Substitutions in a minibinder against the methylase UbiE

An arginine on a helix, just ahead of a proline-containing loop and a strand, marked the binding site on ubiquinone/menaquinone biosynthesis C-methylase UbiE. The binder was a helical minibinder of 71 residues. All structures and binding outcomes described here were computed, not measured.

Target sequence: MFDYDAEVRLYREHFRGAWGVQPDDRVLDVGCGGGQTTRDAAEGAARVLGVDISEPMLEHARSQPLPNVSYLLADAATHDFEPESFDLAISRFGVMFFDDLVGAFGNIRRALRPEGRLVVLVWQSRTENEWAQVIPEAIGGSFRDDSPFALGDPAVTRDILTEAGYADPTFTAVRELLYYGPDSEAAYDNVLRLREPQALLADLEPAAADRAHASLRATLDAHDTGSGIQFESSAWIVSTQRA

Starting binder sequence: MSEREKKMKEKVEELIEELKEMLEEGEELKKVNAYFQKKSDEYLEEVMDWDEGLKFMKEVHERFQKLKEER

Co-folded model of the target and the binder:
């Protein structure tokens, strides 16, 4: 299973520094994955509910229990949360993938108390993210799924959130290196755990597959920073509240 | 003691006994932890009362930590 917490490790403290969790907060962690953000928030909050659609991810999250943390297998876009039961909703790269973004953020808003806060970390546009351009180019193709970048344009995100019933959001740019492994061999193995790279490589004719294999390895070698195989990335911390 | 309180205490004892049995049988600690958390999540969902659910979780958590230390 790909380790997303390792990949985005340099964003962890940026996000923690931005969310402003208070001791009395009831926190909703949307797309909680393996629970790292849930557990981080639980250090300062009264309670945290981590929600994710992936049972394997929640099994991992549950292996590290905390007395003020709960997990729920559900789709945050449609789950019938108790209205106004949260003070703060957070998400670290977990809200870009909803089919109906306005509807999903509206559902999350319903779970927030009046003036409850939303703080999310989302990718900037594809063109601002080296990993999203260089890796598919090395394989000789392109990844057609744009959903990771659906909230990359502040004007688009502002329109979505205000339509969903939030106050005018603020955007803070964060730029960090993503981590793919300690060396090029480990990074290559990790990239091959990702669905889109697997699919693209599996469909290639033998000669093209040989070239893609060699090109990907060369690309990963060229991105050894001395601290691992790393690529540049750009994200927004988006902050707003229920209007 | 209210009926809700009696029922909660019965669930606490039931879960503690299950966790103790899993530890005695040599189950992997990661799996025992996951079982504890999952049963706690299910209890919270059943009672639909965060204060009650947190009370349950904190009590089981304290006793479970002692069981792990005694191994």
């Amino acid at each position: 299973m790909f380790d997303y917490d390792a990949e985005v490790r340099l964003y962890r403290e940026h996000f923690r520094g931005a969310w402003g969790v208070q001791p009395d907060d009831r926190v909703l962690d949307v797309g909680c994955g393996g629970g790292q953000t849930t557990r981080d928030a639980a250090e300062g909050a009264a309670r945290v509910l981590g929600v994710d659609i992936s049972e394997p991810m929640l099994e991992h999250a549950r292996s590290q229990p905390l007395p003020n943390v709960s997990y729920l297998l559900a789709d945050a876009a449609t789950h019938d949360f108790e209205p106004e039961s949260f003070d703060l909703a957070i998400s670290r790269f977990g809200v870009m993938f909803f089919d109906d973004l306005v509807g999903a953020f509206g559902n999350i808003r319903r779970a927030l108390r009046p003036e409850g806060r939303l703080v999310v970390l989302v990718w900037q546009s594809r063109t601002e993210n080296e990993w999203a351009q260089v890796i598919p180019e090395a394989i000789g193709g392109s990844f057609r799924d744009d959903s990771p970048f659906a909230l990359g344009d502040p004007a688009v995100t502002r329109d979505i959130l205000t339509e969903a019933g939030y106050a005018d959001p603020t955007f803070t740019a964060v730029r960090e290196l993503l981590y793919y492994g300690p060396d090029s061999e480990a990074a290559y193995d990790n990239v091959l755990r990702l669905r889109e790279p697997q699919a693209l490589l599996a469909d290639l004719e033998p000669a093209a597959a040989d070239r893609a294999h060699a090109s990907l390895r060369a690309t990963l070698d060229a991105h050894d920073t001395g601290s691992g195989i790393q690529f540049e990335s750009s994200a927004w911390i988006v902050s707003t509240q229920r209007a | 003691m209210s009926e809700r309180e009696k029922k909660m205490k019965e669930k606490v004892e039931e879960l503690i006994e299950e966790l103790k049995e899993m530890l005695e049988e040599g189950e992997e600690l990661k799996k025992v932890n996951a079982y504890f958390q999952k049963k706690s999540d299910e209890y919270l969902e059943e009672v639909m009362d965060w204060d009650e659910g947190l009370k349950f979780m904190k009590e089981v958590h304290e006793r479970f930590q002692k069981l792990k230390e005694e191994r």

In the starting model that arginine, target R62, met A34, Q37, K38 and D41 on the binder's second helix. From the same helix, K30, N33 and F36 covered target S63 and P65. The third helix set W50 and L54 near target R47, and M57 and H61 against target P67. Each step was made on the current lead, meaning the best design up to that point, and was compared with it.

Step 1 examined Q37->M, and the result was a large predicted loss of binding relative to the starting design. Binder Q37 had rested against target R62, P65 and Y71 and hydrogen-bonded to the backbone of target V69. The variant could not be placed reliably on the target. Methionine has a similar reach but no amide, so the missing hydrogen bond was a plausible cause.

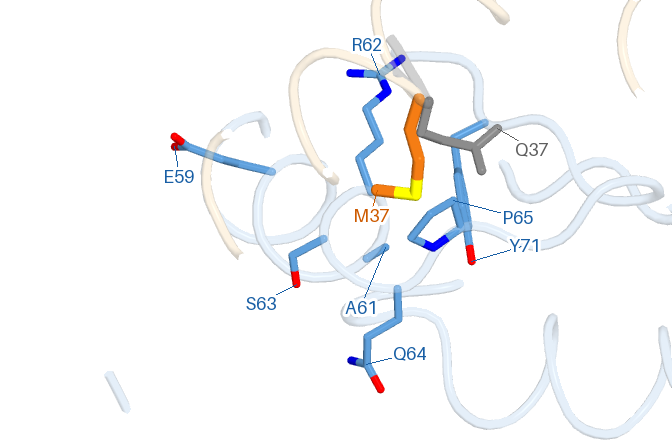
Q37->M laid onto the earlier design's pose near target R62, P65 and Y71, with the old side chain gray, the new one orange and target residues blue. In every panel, a dashed line is a polar contact in that particular model; only those that persist from model to model count as bonds in the text.

When L44->V was made in step 2, the binder was predicted to bind about equally well. Leucine and valine both only grazed target S70, which suggested that this side chain contributed little. Binder W50 lost its own contact with S70 at no evident cost. The substitution was not kept.

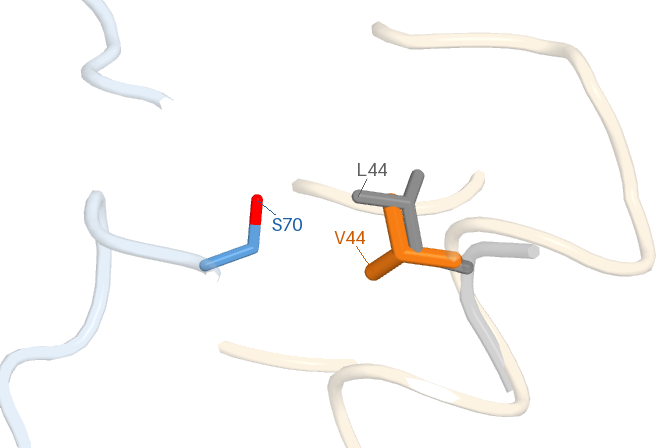
L44->V beside target S70.

Carrying A34->I and M57->G in step 3, the binder was expected to attach far less firmly. Binder A34 had sat against target R62, and binder M57 against target P67 and V69, but the variant had no dependable pose. Isoleucine may have crowded the arginine, while glycine removed a hydrophobic side chain and may have loosened the third helix. This step could not separate the two effects.

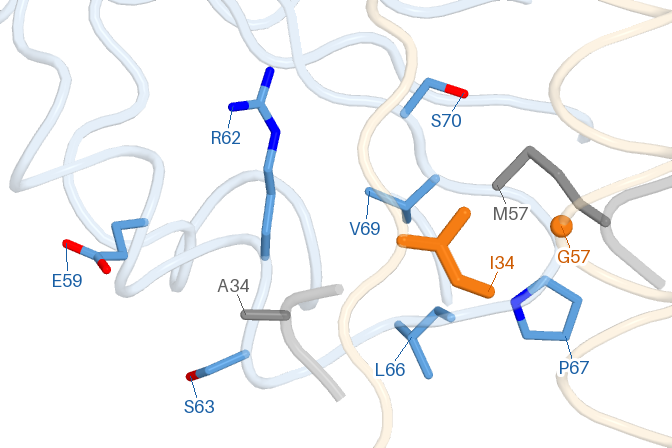
A34->I and M57->G with target R62, S63, P67 and V69.

Step 4 tested Q37->V, which gave a large loss in computed binding. No convincing complex emerged. Valine is short and nonpolar, so it could not have replaced the glutamine's hydrogen bond to target V69, and it probably also fell short of the space among target R62, P65 and Y71.

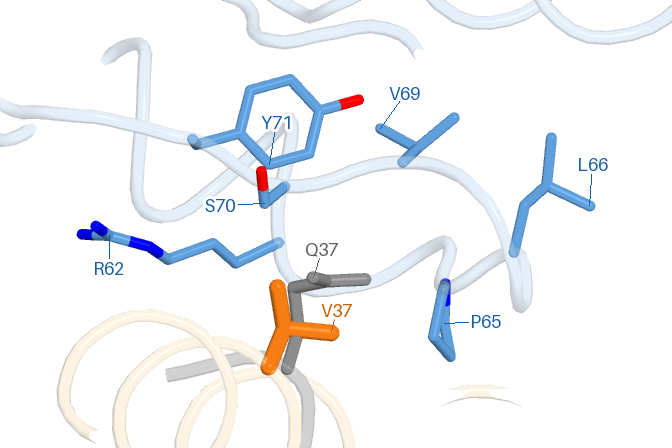
Q37->V with target R62, P65, V69 and Y71.

With K38->I and D41->G made in step 5, the design was predicted to bind much worse. Binder K38 had leaned on target R62. Binder D41 had formed a salt bridge with that arginine, touched target S70 and Y71, and hydrogen-bonded to the Y71 backbone. The variant's position was uncertain. Removing a carboxylate that tied the binder to both helix and strand seemed the likelier cause, although neither substitution was tried alone.

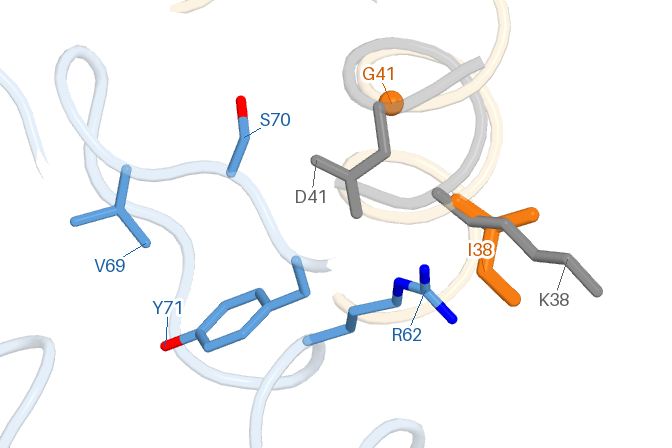
K38->I and D41->G laid onto the earlier design's pose near target R62, S70 and Y71.

Bearing Q37->F and K38->E in step 6, the binder was modelled as attaching far less firmly, and it found no settled position. Phenylalanine put a bulky ring where the glutamine amide had reached the backbone of target V69. Glutamate might in principle have paired with target R62, but its effect could not be read separately.

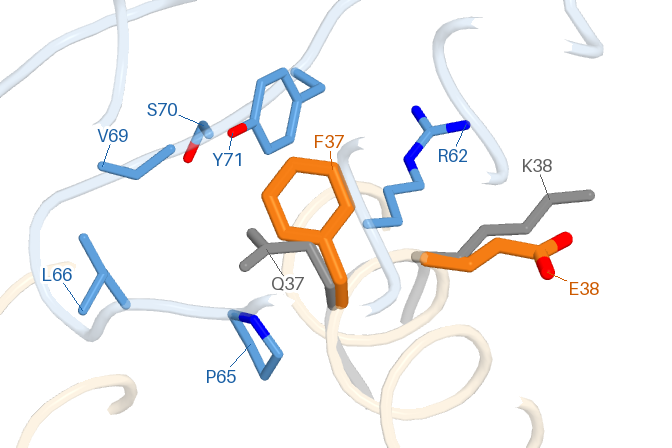
Q37->F and K38->E laid onto the earlier design's pose near target R62, P65, V69 and Y71.

Step 7 examined N33->W with D41->Y, and predicted binding fell sharply. Binder N33 had hydrogen-bonded to the backbone of target S63 and lain against S63 and P65, while binder D41 had supplied the charge opposite target R62. No trustworthy pose remained. Either large aromatic could have disrupted a close polar fit, and the starting design was still the current lead.

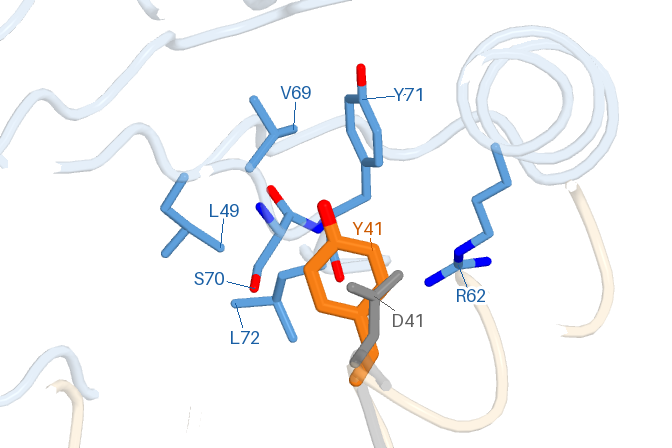
D41->Y laid onto the earlier design's pose near target R62, S70 and Y71.

When E42->D and H61->Y were made in step 8, the binder was predicted to bind far better. Binder position 42 had no lasting contact with the target as either residue. Binder H61 had touched only target P67, whereas tyrosine covered both L66 and P67. A larger ring spread over this nonpolar part of the loop was the likely explanation, though the pair did not isolate it. The variant became the current lead, with both substitutions carried forward.

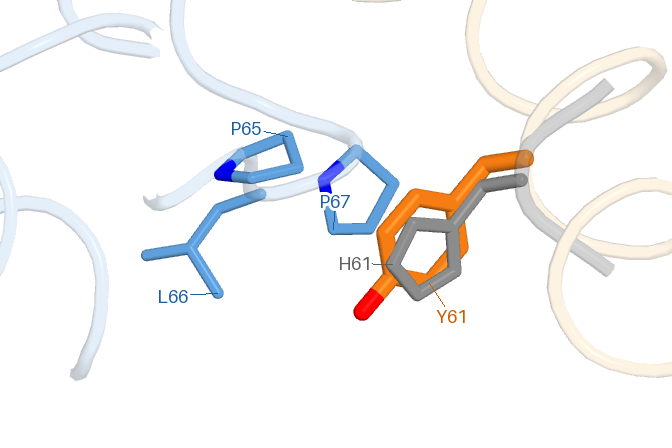
H61->Y with target P65, L66 and P67.

Carrying A34->I and F36->Y in step 9, the binder was expected to hold far less firmly than the new lead. Binder A34 had contacted target R62 and binder F36 had contacted target P65, and the variant could not be docked with any certainty. The added hydroxyl may have suited the proline poorly, but the isoleucine shared with step 3 was also suspect.

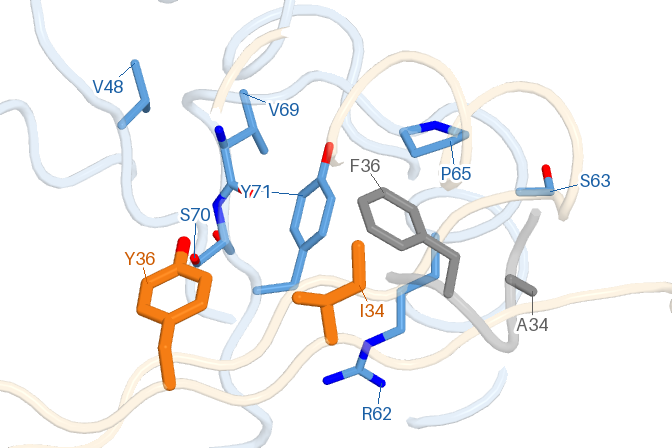
A34->I and F36->Y laid onto the earlier design's pose near target R62, S63 and P65.

Step 10 examined A34->I alone, and the result was a large computed loss. The bound arrangement was again unresolved, so this substitution could by itself have accounted for steps 3 and 9, without clearing its partners there. Alanine's methyl group had fitted against target R62, where a side chain branching right next to the backbone may have lacked room.

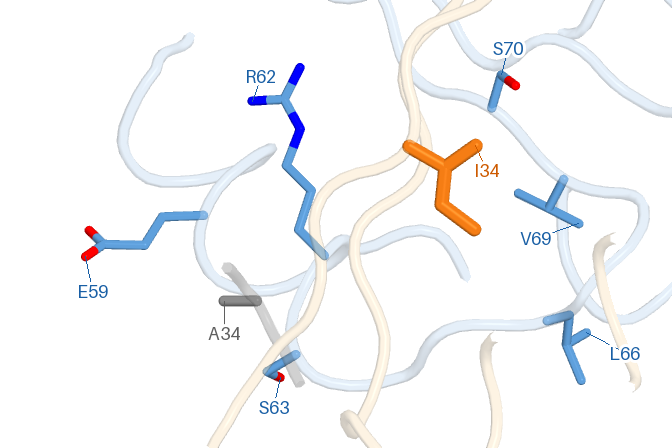
A34->I laid onto the earlier design's pose near target E59, R62 and S63.

With N33->V made in step 11, the binder was predicted to bind much worse, and no well-defined complex remained. Valine could not reproduce the asparagine's hydrogen bond to the backbone of target S63. Its branched, nonpolar shape may also have fitted poorly against target S63 and P65, so the bond was only one possible explanation.

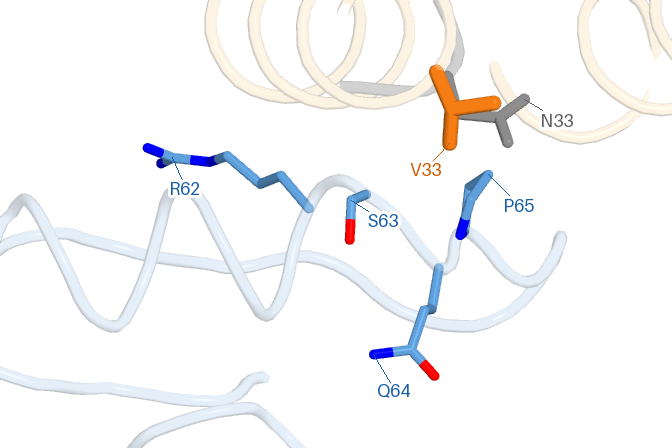
N33->V with target R62, S63, Q64 and P65.

Bearing Q37->V in step 12, now alongside D42 and Y61, the binder was expected to attach far less firmly. As in step 4, the glutamine's contacts with target R62, P65, V69 and Y71 gave way to an unreliable placement. The broader loop contact of binder Y61 apparently could not compensate.

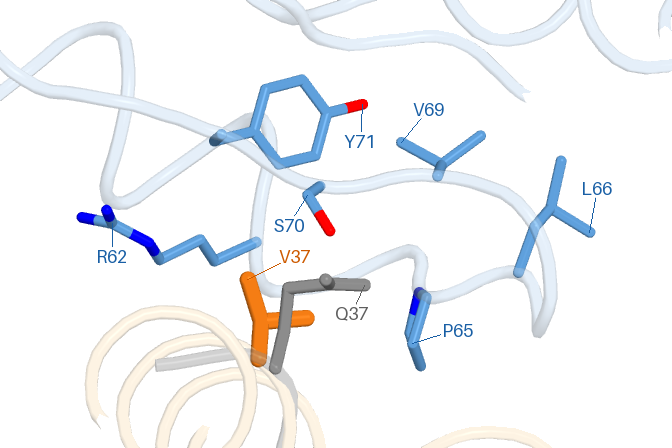
Q37->V laid onto the earlier design's pose near target R62, P65, V69 and Y71.

Step 13 tested M48->G, and the result was a gain in predicted binding. Binder M48, in the loop before the third helix, had only brushed target E82, and glycine made no persistent contact. A salt bridge from binder D51 to target R47 also disappeared, as did the contact of binder M57 with target V69. The contacts did not explain the gain, though glycine may have eased the turn between helices. This variant became the current lead.

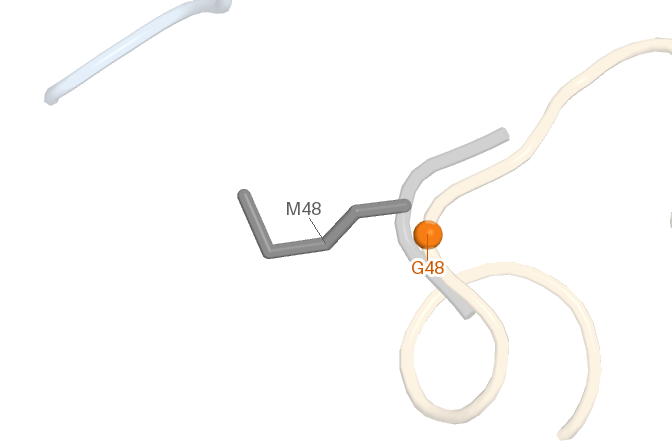
M48->G, with no target residue close enough to be drawn.

When K30->F and A34->Q were made in step 14, the design was computed to bind about as well as the current lead. Binder K30 had rested on target S63, which phenylalanine hardly reached. Binder Q34 lay against target R62 and S63 and hydrogen-bonded to the backbone of target E59, so the two changes may have offset each other. Position 34 could evidently hold something larger than alanine, which pointed to branching as isoleucine's problem. Neither substitution was kept.

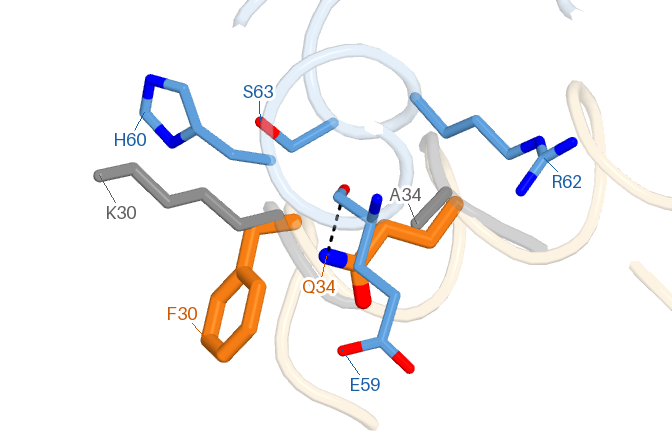
K30->F and A34->Q with target E59, R62 and S63.

Carrying W50->Q in step 15, the binder was predicted to attach less firmly. The tryptophan had spanned target R47, L49 and S70 on the strands, whereas glutamine reached only R47. Binder D41 also lost a hydrogen bond to target S70. A broad, flat ring probably covered this partly nonpolar surface better than a narrow polar side chain.

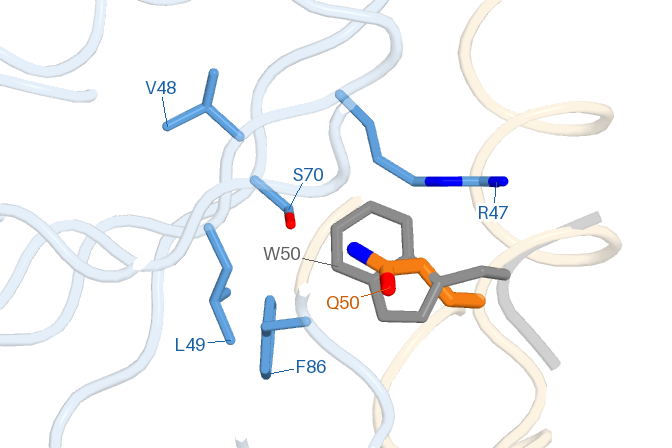
W50->Q with target R47, L49 and S70.

Step 16 examined N33->D, and the prediction was near parity with the current lead, which was retained. Aspartate stayed against target S63 and P65 but gave up the hydrogen bond to the S63 backbone, while binder Q37 gained one to the backbone of target L66. Set beside the valine result, this suggested that a small polar side chain of asparagine's shape mattered more than that particular bond, although the new bond may have compensated.

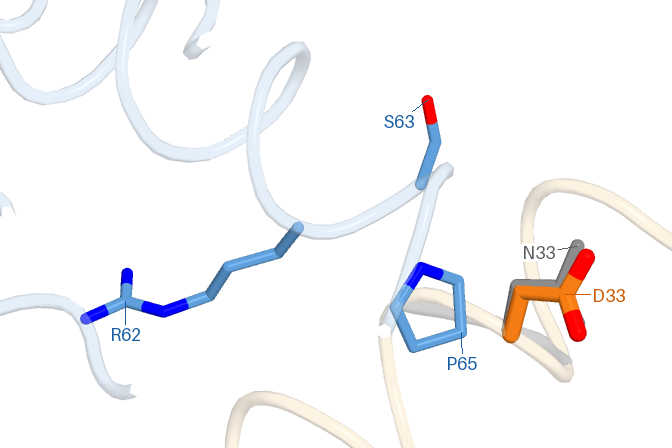
N33->D with target R62, S63 and P65.

With L29->I and A34->V made in step 17, the binder was expected to bind far worse. Binder L29 had made no regular contact with the target, binder A34 had adjoined target R62, and the variant lacked a credible pose. Valine branches at the same carbon as isoleucine, so the loss fitted the pattern at position 34, but an effect of L29->I on the binder's fold could not be excluded.

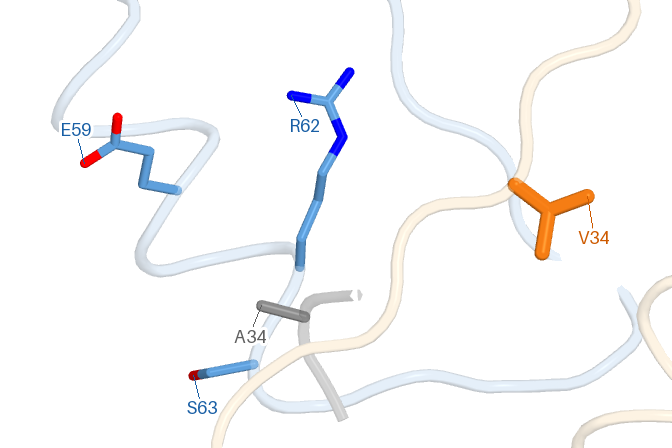
A34->V laid onto the earlier design's pose near target E59, R62 and S63.

Bearing Y61->V in step 18, the binder was modelled as holding far less firmly. Tyrosine had covered target L66 and P67, while valine only skimmed P67. Binder A34 gained contact with target S63, binder M57 met target L66, and binder Q37 hydrogen-bonded to the L66 backbone, but these did not make up the difference. This supported the idea that the tyrosine ring lay behind the gain in step 8.

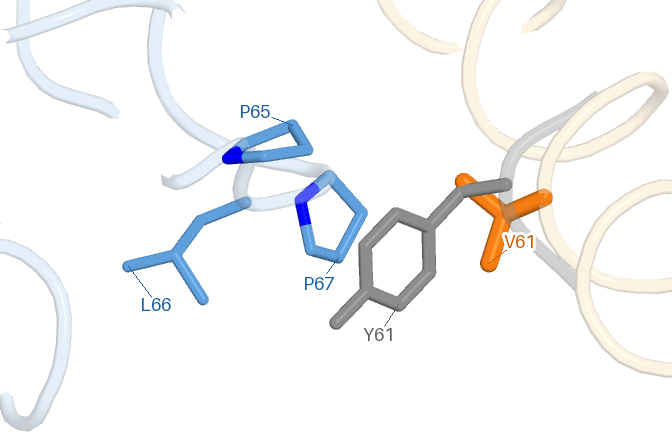
Y61->V with target P65, L66 and P67.

The best design overall was the lead from step 13, carrying E42->D, M48->G and H61->Y. It was predicted to bind far better than the starting design, and its interface was modelled with confidence.

Final binder sequence: MSEREKKMKEKVEELIEELKEMLEEGEELKKVNAYFQKKSDDYLEEVGDWDEGLKFMKEVYERFQKLKEER

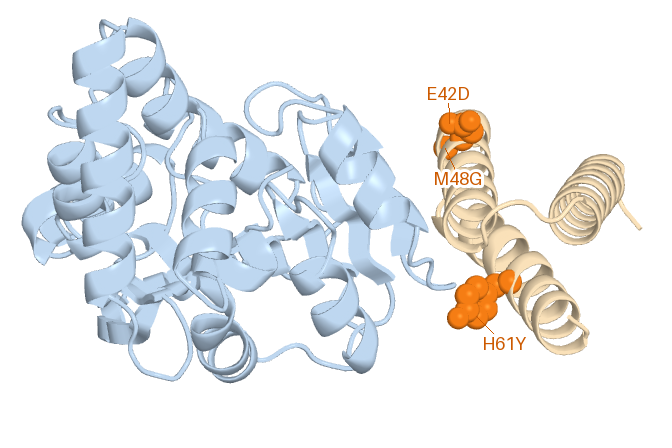
The whole final complex, with the target pale blue, the binder pale orange and the side chains that differ from the start as orange spheres.

Against this target, the predictions favored a polar center on the binder's second helix, supported by aromatic rings on the third. At the center, binder Q37 reached the backbone of target V69, and binder D41 paired with target R62 while bonding to target S70 and Y71, although D41 was only ever changed along with another residue. Of the rings, tyrosine at binder position 61 suited target L66 and P67, and tryptophan at position 50 suited target R47, L49 and S70. Binder position 33 did best with asparagine or aspartate, and position 34 with alanine or, alongside F30, glutamine. Glycine was preferred to methionine at binder loop position 48, for reasons the contacts did not reveal.

The predictions disfavored nonpolar replacements for binder Q37, variants lacking the D41 carboxylate, and smaller non-aromatic side chains at positions 50 and 61. They also went strongly against every variant that put valine or isoleucine at binder position 33, 34 or 37, where the second helix lay against target R62, S63 and P65.